# Fitting an antibody to an acidic face of a ferredoxin

How can a protein grip a surface where carboxylates, which are costly to strip of water, lie beside oily methionine and leucine side chains? That is the problem posed by this largely helix-and-loop site on a 2Fe-2S ferredoxin from Alphaproteobacteria. The binder is an antibody Fv. All structures and outcomes here are computed predictions, and real binding may differ.

Target sequence: MTHVTVTFIKHDSDELVTTTAPGVSLLQLAQEEGLDIEGACEGNMACSTCHMIIDREHFAQLPEASEEEEEMLDLAPGLTSTSRLGCQVIVSEDMDGMRVKLPKESRNMMGF

Starting design: VH: QVQLQESGPGLVKPSETLSLTCTVSGFSSSIVLVHWVRQAPGKGLEWLGVIANFGTTFYNTPFTSRLTISVDTSKNQFSLKLSSVTAADTAVYYCARVGYGGPTHWGQGTLVTVSS VL: EIVLTQSPDFQSVTPKEKVTITCRASQSVDYALHWYQQKPDQSPKLLIKHTDELESGIPSRFSGSGSGTDFTLTINSLEAEDAATYYCQQSETYPRTFGQGTKLEIK

In silico complex, binder last:
């Protein structure tokens, strides 16, 4: 049985170590582990509230973000070169040990 | 390949409304954000606002009372209206499409002169 | 609003020299700092995104560095075609803001 370890780094630098089977999104994992992350668009990439910052090593191995994800990331505060939408990153076996930083601010730009 | 084209009148009288259109083509994404930026002659770049094709907008604070940015999603046409113009609004107006973190594709710009 | 202050405002440079332009933010923008080049009567052109990522098609003599509040654009071995005005821009938050610009001229 394959388990992947993902560490979330909160704004205050507290760390939350999680484990999961492959196939869930980073957003789903974070929410299931009790992190206060609002997926206002329910994972359909219509908002930027699940903005997450991936460590450089694992970011380089991720599938490239779609053009749509890149456009939505422009709405996110604190955008970095290793930013992704957590709803678009599906955990796979090669992500073991991935560290994910949560940004200071989260904002729903859909006008809700 | 992505292209943006600004269009509108080059001359606007003081106190009237400046109206511009930006047509965006050559993209495959169902989500498009268009930024508007202006540059007065000999001056720096000034960010005006952004609109997503699903209607969400954000305006720079000094312009919130005079600026309206809108979109016609059936044509991928983005519009800018700036009311009550003065000579200080004379500038080259650009529309620009976003990649990671900022505008990566700019229109060629259109000069709007505010003069009697 | 995050204010970006560039230095210098103007610099006269000799070809082949190394040129350094700085951008200081009034509060942290992490790595969300981008550099543009604008030649006379042209639209701005993106050079570097996210502090140090060279945009496709931009010569390798351009590089960027920094984080937080202090950023640098470097041109190693200046070419005559690099005479232009350079702007930094932040994407940490809305409203987006630009630095006031740095004009480079060839001696």
């Amino acid at each position: 049985m394959t388990h992947v370890t993902v560490t979330f780094i909160k704004h205050d630098s507290d760390e939350l170590v999680t484990t999961t089977a492959p196939g869930v999104s980073l957003l789903q994992l974070a929410q299931e582990e009790g992190l206060d992350i609002e997926g206002a668009c329910e994972g359909n990439m219509a908002c930027s509230t699940c903005h997450m910052i991936i460590d450089r090593e694992h970011f380089a191995q991720l599938p490239e973000a779609s053009e749509e994800e890149e456009e939505m990331l422009d709405l996110a505060p604190g955008l970095t070169s290793t930013s992704r939408l957590g709803c678009q990153v599906i955990v796979s076996e090669d992500m073991d040990g991935m560290r994910v930083k949560l940004p200071k601010e989260s904002r729903n730009m859909m006008g809700f | 390949q992505v292209q943006l084209q600004e269009s509108g009148p080059g001359l606007v009288k003081p106190s009237e409304t400046l109206s511009l259109t930006c047509t965006v083509s050559g993209f495959s994404s169902s989500i498009v954000l268009v930024h508007w930026v202006r540059q007065a002659p000999g001056k720096g770049l000034e960010w005006l606002g952004v609109i997503a094709n699903f209607g969400t907008t954000f305006y720079n604070t000094p312009f919130t009372s005079r600026l309206t940015i809108s979109v016609d999603t059936s044509k991928n046409q983005f519009s800018l209206k700036l009311s009550s113009v003065t000579a200080a609004d004379t500038a080259v107006y650009y529309c620009a499409r976003v990649g990671y973190g900022g505008p990566t594709h700019w229109g060629q710009g259109t000069l709007v002169t505010v003069s009697s | 609003e995050i204010v970006l202050t560039q230095s210098p405002d103007f610099q006269s440079v000799t070809p082949k020299e190394k040129v350094t332009i700085t951008c200081r933010a009034s509060q942290s923008v992490d790595y969300a700092l981008h550099w543009y080049q604008q030649k006379p009567d042209q639209s701005p052109k993106l050079l570097i995104k996210h502090t140090d990522e060279l945009e496709s098609g931009i010569p390798s003599r351009f590089s960027g560095s920094g984080s937080g509040t202090d950023f640098t654009l470097t041109i190693n071995s200046l070419e005559a075609e690099d005479a232009a005005t350079y702007y930094c821009q932040q994407s940490e938050t809305y409203p987006r803001t630009f630095g006031q610009g740095t004009k480079l001229e060839i001696k």

The prefixes H: and L: mark the antibody's heavy and light chains, and unprefixed residues belong to the target. Numbering is sequential along each chain. Each variant is made from, and compared with, the reference, meaning the best design so far.

## H:p.Leu33Arg

What happens when arginine replaces this CDR-H1 leucine? Predicted binding is greatly reduced. H:Leu33 rests against Leu75 and hydrogen-bonds through its backbone to Glu71, whereas the variant cannot be placed reliably. Despite the nearby acids, a charge may be unwelcome beside Leu75.

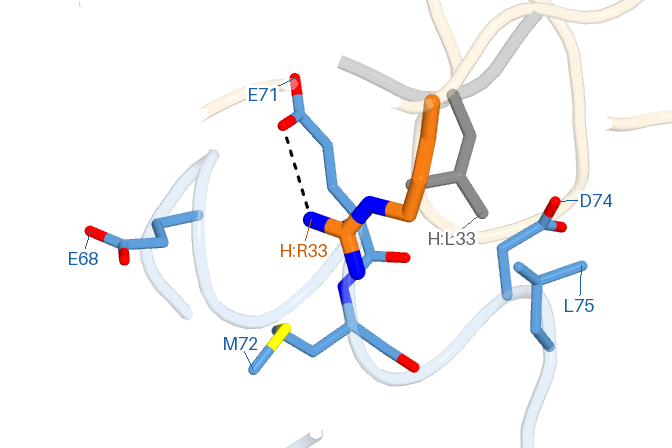
H:p.Leu33Arg is shown with the old side chain gray, the new one orange, and target residues including Glu71, Asp74 and Leu75 blue. Throughout, dashed lines are the polar contacts of just the one model drawn; the description keeps to bonds found in a majority of the models.

## L:p.Arg96Leu

How does leucine fare at this CDR-L3 position? It ranks lower. L:Arg96 forms a salt bridge with Asp74 and hydrogen-bonds to its backbone. Leucine can do neither, but without a dependable model of the variant, the cause remains uncertain.

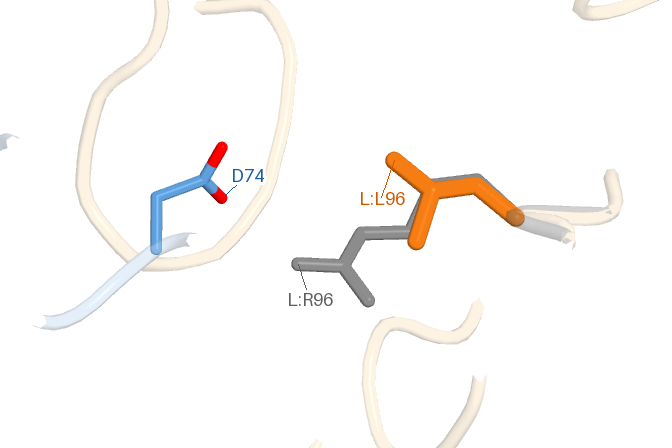
L:p.Arg96Leu is overlaid on the reference pose beside Asp74.

## H:p.Val98Gln

What does glutamine do here in CDR-H3? The predicted effect is strongly negative. H:Val98 lies against Asp74, and no convincing arrangement emerges for the variant. A longer, polar side chain may not fit the space.

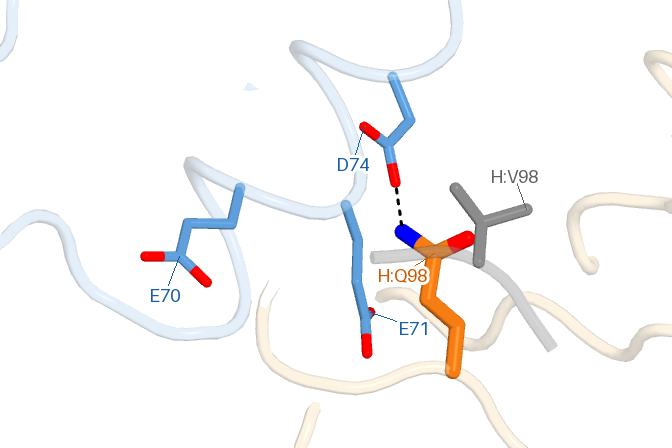
H:p.Val98Gln appears with Glu70, Glu71 and Asp74.

## H:p.Tyr100Leu

How does leucine compare with this CDR-H3 tyrosine? Predicted binding is essentially unchanged, and the reference stays. H:Tyr100 touches Glu70, Leu73 and Leu79 and hydrogen-bonds to the Ser83 backbone. Leucine keeps only the Leu79 contact, suggesting that the ring's other interactions add little.

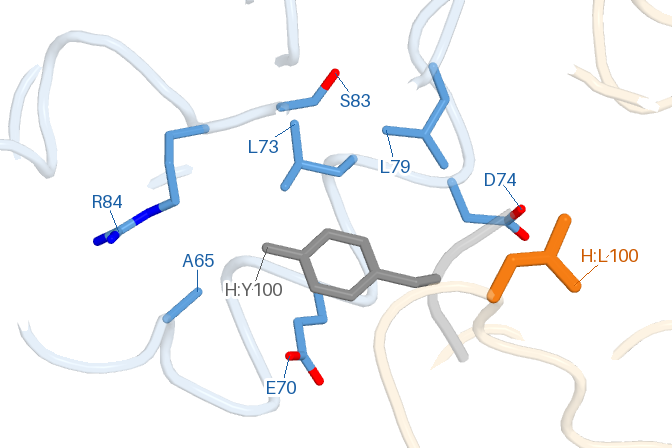
H:p.Tyr100Leu is drawn near Glu70, Leu73, Leu79 and Ser83.

## H:p.Ile31Tyr

What follows from putting tyrosine at this CDR-H1 position? The variant is expected to be a much weaker binder. H:Ile31 nestles among Glu68, Glu71 and Met72. The variant's placement is uncertain, but a large ring probably matches this helical surface poorly.

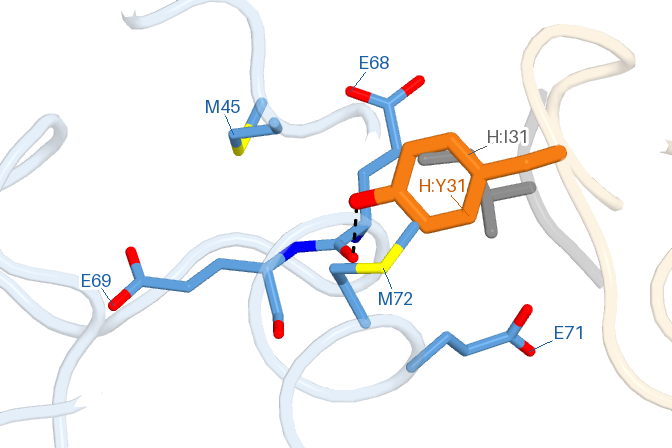
H:p.Ile31Tyr is shown with Glu68, Glu71 and Met72.

## H:p.Val98His

How does histidine fare in place of the CDR-H3 valine? It ranks far lower. Valine's contact with Asp74 gives way to an unresolved binding mode. Together with the glutamine result, this suggests a need for something compact and nonpolar.

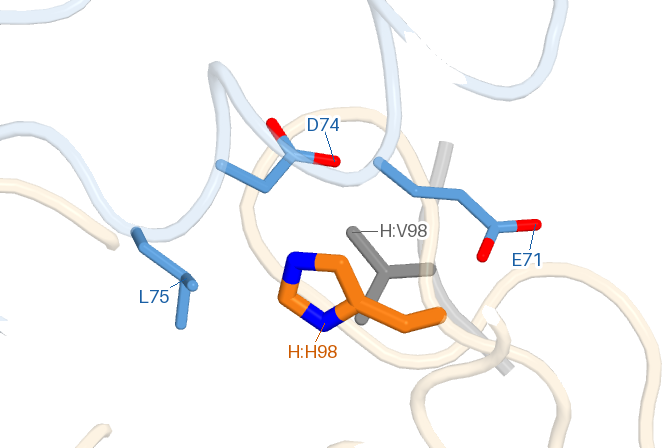
H:p.Val98His appears beside Glu71, Asp74 and Leu75.

## H:p.Phe54Val

What is the effect of valine at this CDR-H2 position? Predicted binding is reduced. H:Phe54 lies against Met72 and Met110, and methionine often pairs well with aromatic rings. The variant has no trustworthy pose, though valine plausibly covers less of this patch.

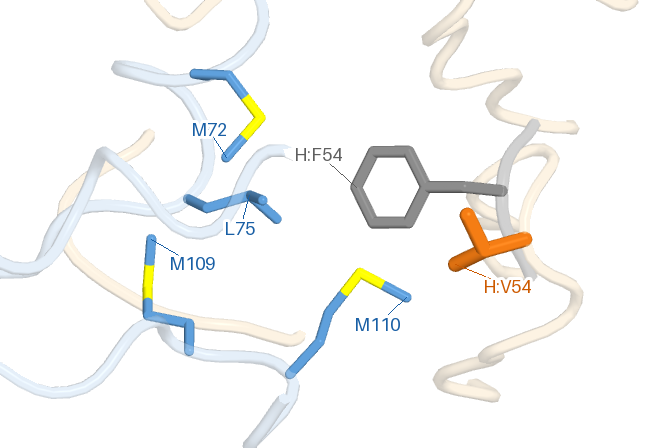
H:p.Phe54Val is drawn with Met72, Leu75, Met109 and Met110.

## H:p.Phe54Leu

And leucine at the same position? The predicted effect is strongly negative. Again, nothing can be reliably modelled in place of the ring's methionine contacts. Leucine is closer to phenylalanine in size than valine is, so flatness or aromaticity may matter more than oily bulk.

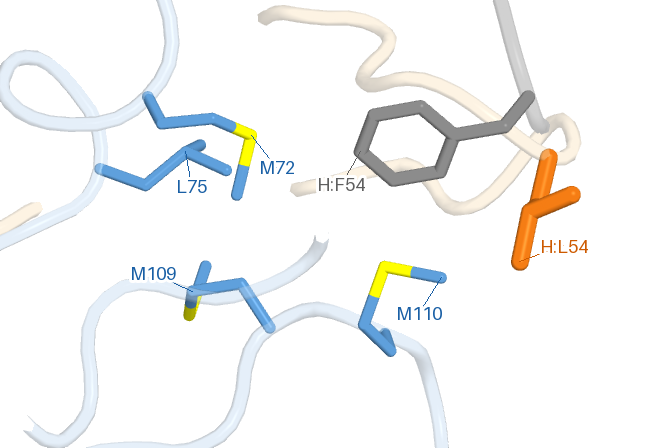
H:p.Phe54Leu is laid onto the reference pose near Met72 and Met110.

## H:p.Leu33Val

What happens when the CDR-H1 leucine is shortened to valine? Predicted binding is improved, and this variant becomes the reference. Valine keeps the backbone bond to Glu71 and the Leu75 contact, and also leans against Glu71.

Elsewhere, hydrogen bonds appear between the H:Ser29 backbone and Glu67, the L:Ser91 and Gly78 backbones, and L:Tyr94 and the Leu75 backbone. Lost are the H:Arg97 salt bridge to Glu67, the H:Val98 contact with Asp74 and the H:Tyr100 bond to Ser83. The smaller residue may let both chains settle differently.

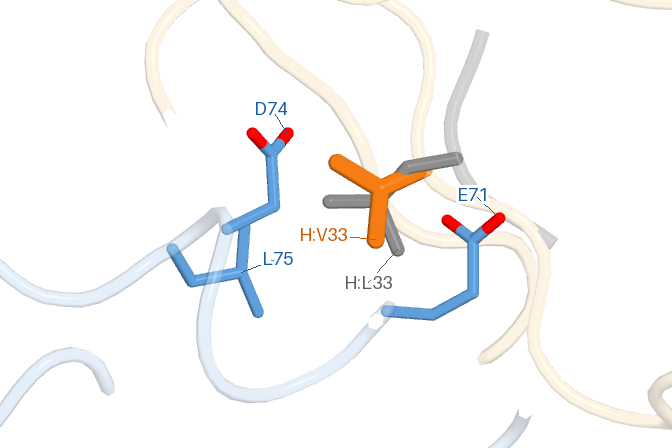
H:p.Leu33Val is shown with Glu71, Asp74 and Leu75.

## L:p.His50Ser

How does serine compare with this CDR-L2 histidine? It ranks lower. L:His50 rests on Thr80 and Ser81, while serine instead hydrogen-bonds to the Ser81 backbone, and H:Val98 regains its Asp74 contact. These gains apparently do not replace the ring's coverage of the loop.

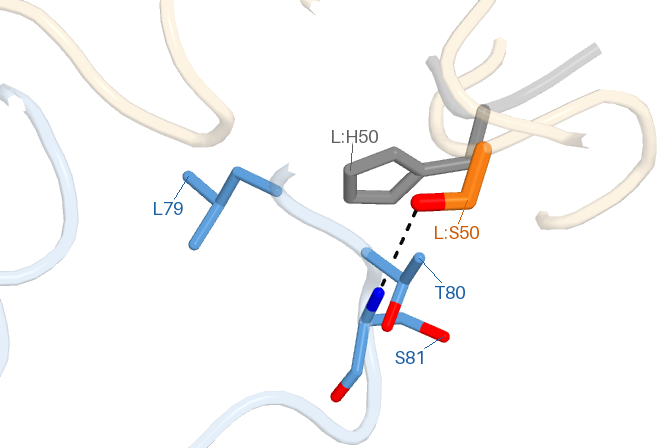
L:p.His50Ser appears with Leu79, Thr80 and Ser81.

## H:p.Val33His

What does histidine do in place of the new CDR-H1 valine? The ranking is about the same, so valine stays. Histidine keeps the backbone bond and Leu75 contact, adds a side-chain hydrogen bond to Glu71 and touches Asp74. Other gains, including an H:Gly101 backbone bond to Asp74, may be offset as H:His35 releases Asp74 and H:Tyr100 leaves Glu70 and Leu73.

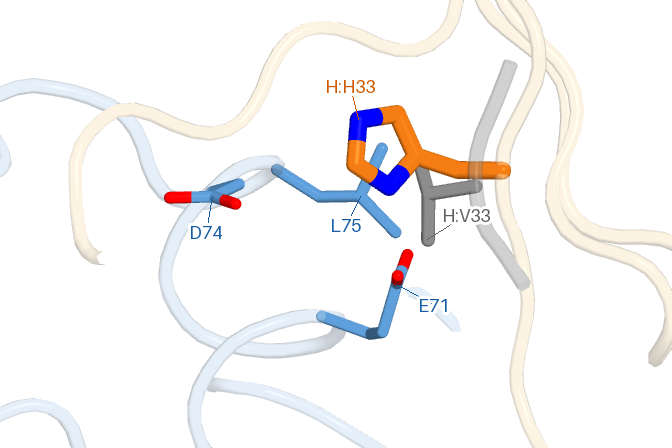
H:p.Val33His is drawn beside Glu71, Asp74 and Leu75.

## H:p.Phe54Arg

How does arginine fare in place of this CDR-H2 ring? A much weaker binder is expected. In the current reference, H:Phe54 touches Ala46 and Met72, while the variant's position is undetermined. That nonpolar patch probably offers little compensation for burying a charge.

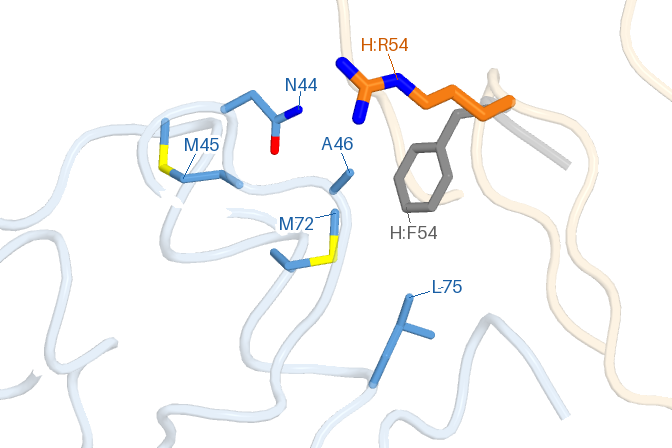
H:p.Phe54Arg is shown near Met45, Ala46, Met72 and Leu75.

## H:p.Thr56Gln

What comes of exchanging this CDR-H2 threonine for glutamine? The predicted effect is negative. H:Thr56 only grazes Met109 and Met110, whereas glutamine hydrogen-bonds to the Met109 backbone and contacts Met109 and Phe112. H:Arg97 and H:Val98 also regain contacts. However, H:Phe58 loses Met109, and L:Ser91 and L:Tyr94 lose their bonds to the target backbone, which may outweigh the gains.

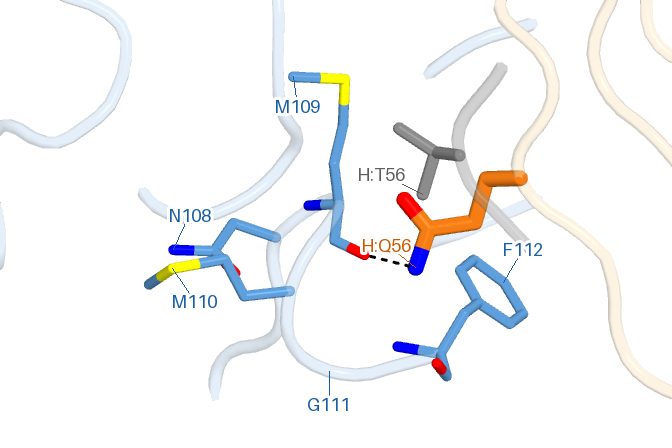
H:p.Thr56Gln appears with Met109, Met110 and Phe112.

## H:p.Phe58Arg

What about arginine farther along CDR-H2? Predicted binding is sharply reduced. H:Phe58 sits against Met109, and the variant yields no credible complex. A flexible, charged side chain is probably a poor substitute for a ring beside methionine.

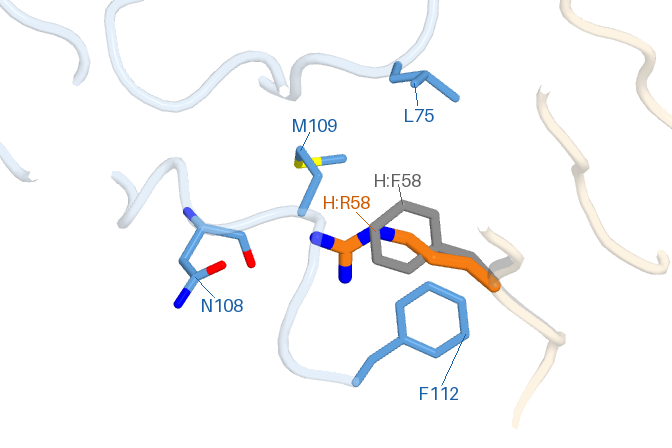
H:p.Phe58Arg is overlaid on the reference pose near Leu75, Met109 and Phe112.

## H:p.Val33Glu

How does glutamate compare with valine here in CDR-H1? It ranks far lower. H:Val33 contacts Glu71 and Leu75, but the variant cannot be positioned with confidence. Repulsion from Glu71 and Asp74 is plausible, although arginine's result suggests that either charge is costly here.

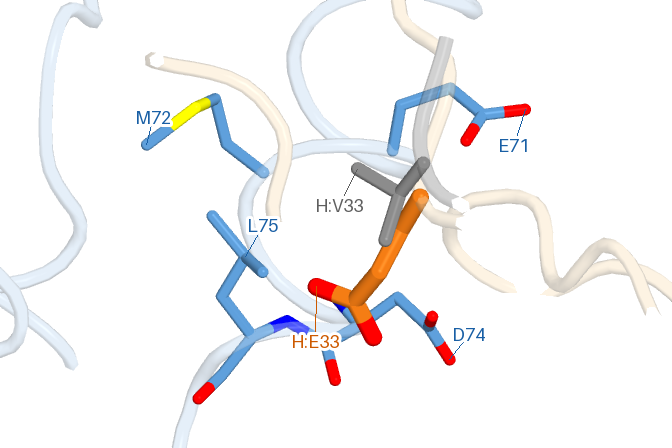
H:p.Val33Glu is laid onto the reference pose beside Glu71, Asp74 and Leu75.

## L:p.Arg96Met

What happens when methionine replaces the CDR-L3 arginine? The variant is expected to be a stronger binder and becomes the reference. Before the change, L:Arg96 hydrogen-bonds to the Asp74 and Ala76 backbones, whereas methionine makes no persistent target contact. H:Thr56 gains Phe112, while H:Ser29 loses its bond to Glu67, H:His35 its bond to Asp74, and H:Tyr100 its Glu70 contact.

These contacts do not explain the improvement. Methionine may fit within the antibody better than leucine, but the two changes are made in different references.

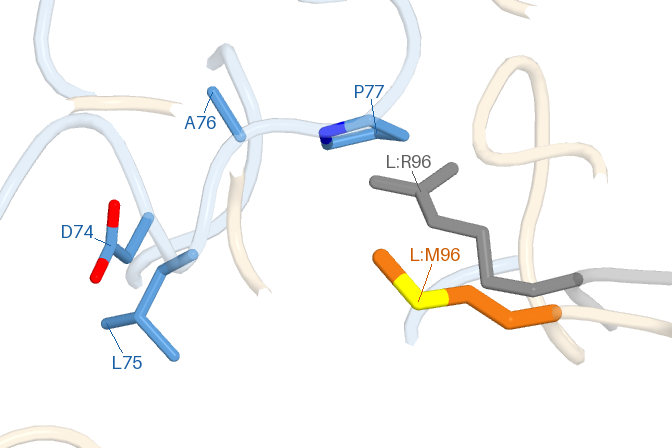
L:p.Arg96Met is drawn with Asp74, Leu75, Ala76 and Pro77.

## H:p.Ile31Leu

What is the effect of swapping this CDR-H1 isoleucine for its isomer? Predicted binding is greatly reduced. H:Ile31 touches Glu71 and Met72, but leucine retains only Met72. H:Phe27 also loses Glu71 and H:Ser29 loses Glu68, although H:Thr56 gains Met109 and H:Phe58 gains Arg107. Isoleucine's branching near the backbone may help seat the loop.

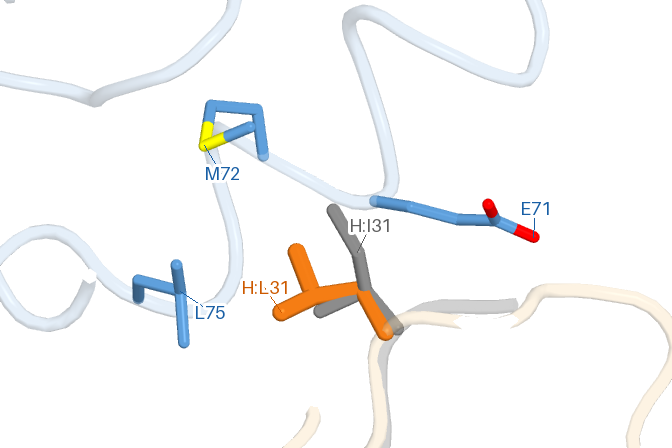
H:p.Ile31Leu is shown near Glu71, Met72 and Leu75, with the old binder laid onto the new pose.

## H:p.Val32Ile

How does isoleucine fare at the neighbouring CDR-H1 position? It ranks higher and is carried forward. Both residues merely brush Glu71, and H:Thr56 loses its Phe112 contact, so the interface offers no explanation. The extra carbon might support the loop from within.

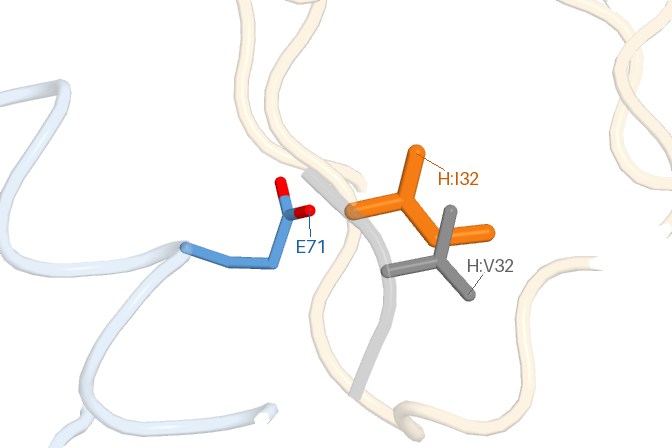
H:p.Val32Ile appears beside Glu71.

## H:p.Val32Ile/H:p.Leu33Val/L:p.Arg96Met

This combination is the best design overall. It ranks far higher than the start, and its interface is predicted with moderate confidence.

Final design: VH: QVQLQESGPGLVKPSETLSLTCTVSGFSSSIIVVHWVRQAPGKGLEWLGVIANFGTTFYNTPFTSRLTISVDTSKNQFSLKLSSVTAADTAVYYCARVGYGGPTHWGQGTLVTVSS VL: EIVLTQSPDFQSVTPKEKVTITCRASQSVDYALHWYQQKPDQSPKLLIKHTDELESGIPSRFSGSGSGTDFTLTINSLEAEDAATYYCQQSETYPMTFGQGTKLEIK

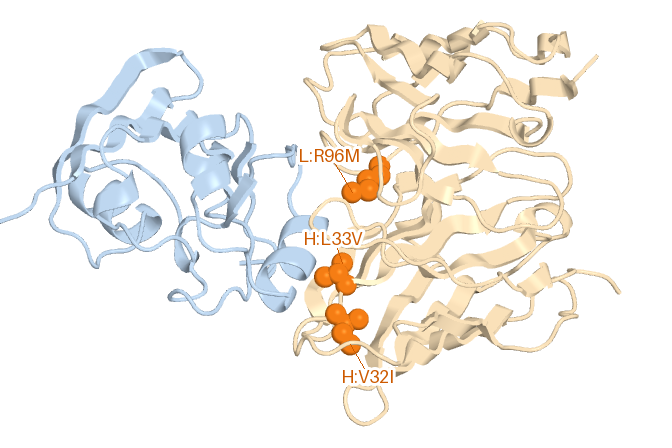
The final complex shows the target in pale blue, the binder in pale orange and the side chains that differ from the start as orange spheres.

## What this target wants from a binder

The predictions favor meeting the target's acids mainly with hydrogen bonds. H:Ser28 engages Glu67, H:Ser30 engages Glu68, and the backbone from H:Gly99 to H:Gly101 holds Asp74. H:Arg97 adds a salt bridge to Glu71, while L:Ser91, L:Glu92 and L:Tyr94 bond to the target backbone.

Along the helix, they favor branched, nonpolar side chains: H:Ile31, H:Val33 and H:Val98, with histidine tolerated in place of H:Val33. Rings suit the flanks, with H:Phe54 and H:Phe58 against methionines and L:His50 against Thr80 and Ser81, although leucine can stand in for H:Tyr100. H:Ile32 and L:Met96 seem to help indirectly.

The predictions argue against charge in place of H:Val33, longer polar residues at H:Val98 or H:Thr56, reshaping H:Ile31, and removing the CDR-H2 rings. Acidic as this site is, every arginine introduced at a hydrophobic contact ranks far lower, so local fit appears to matter more than overall charge.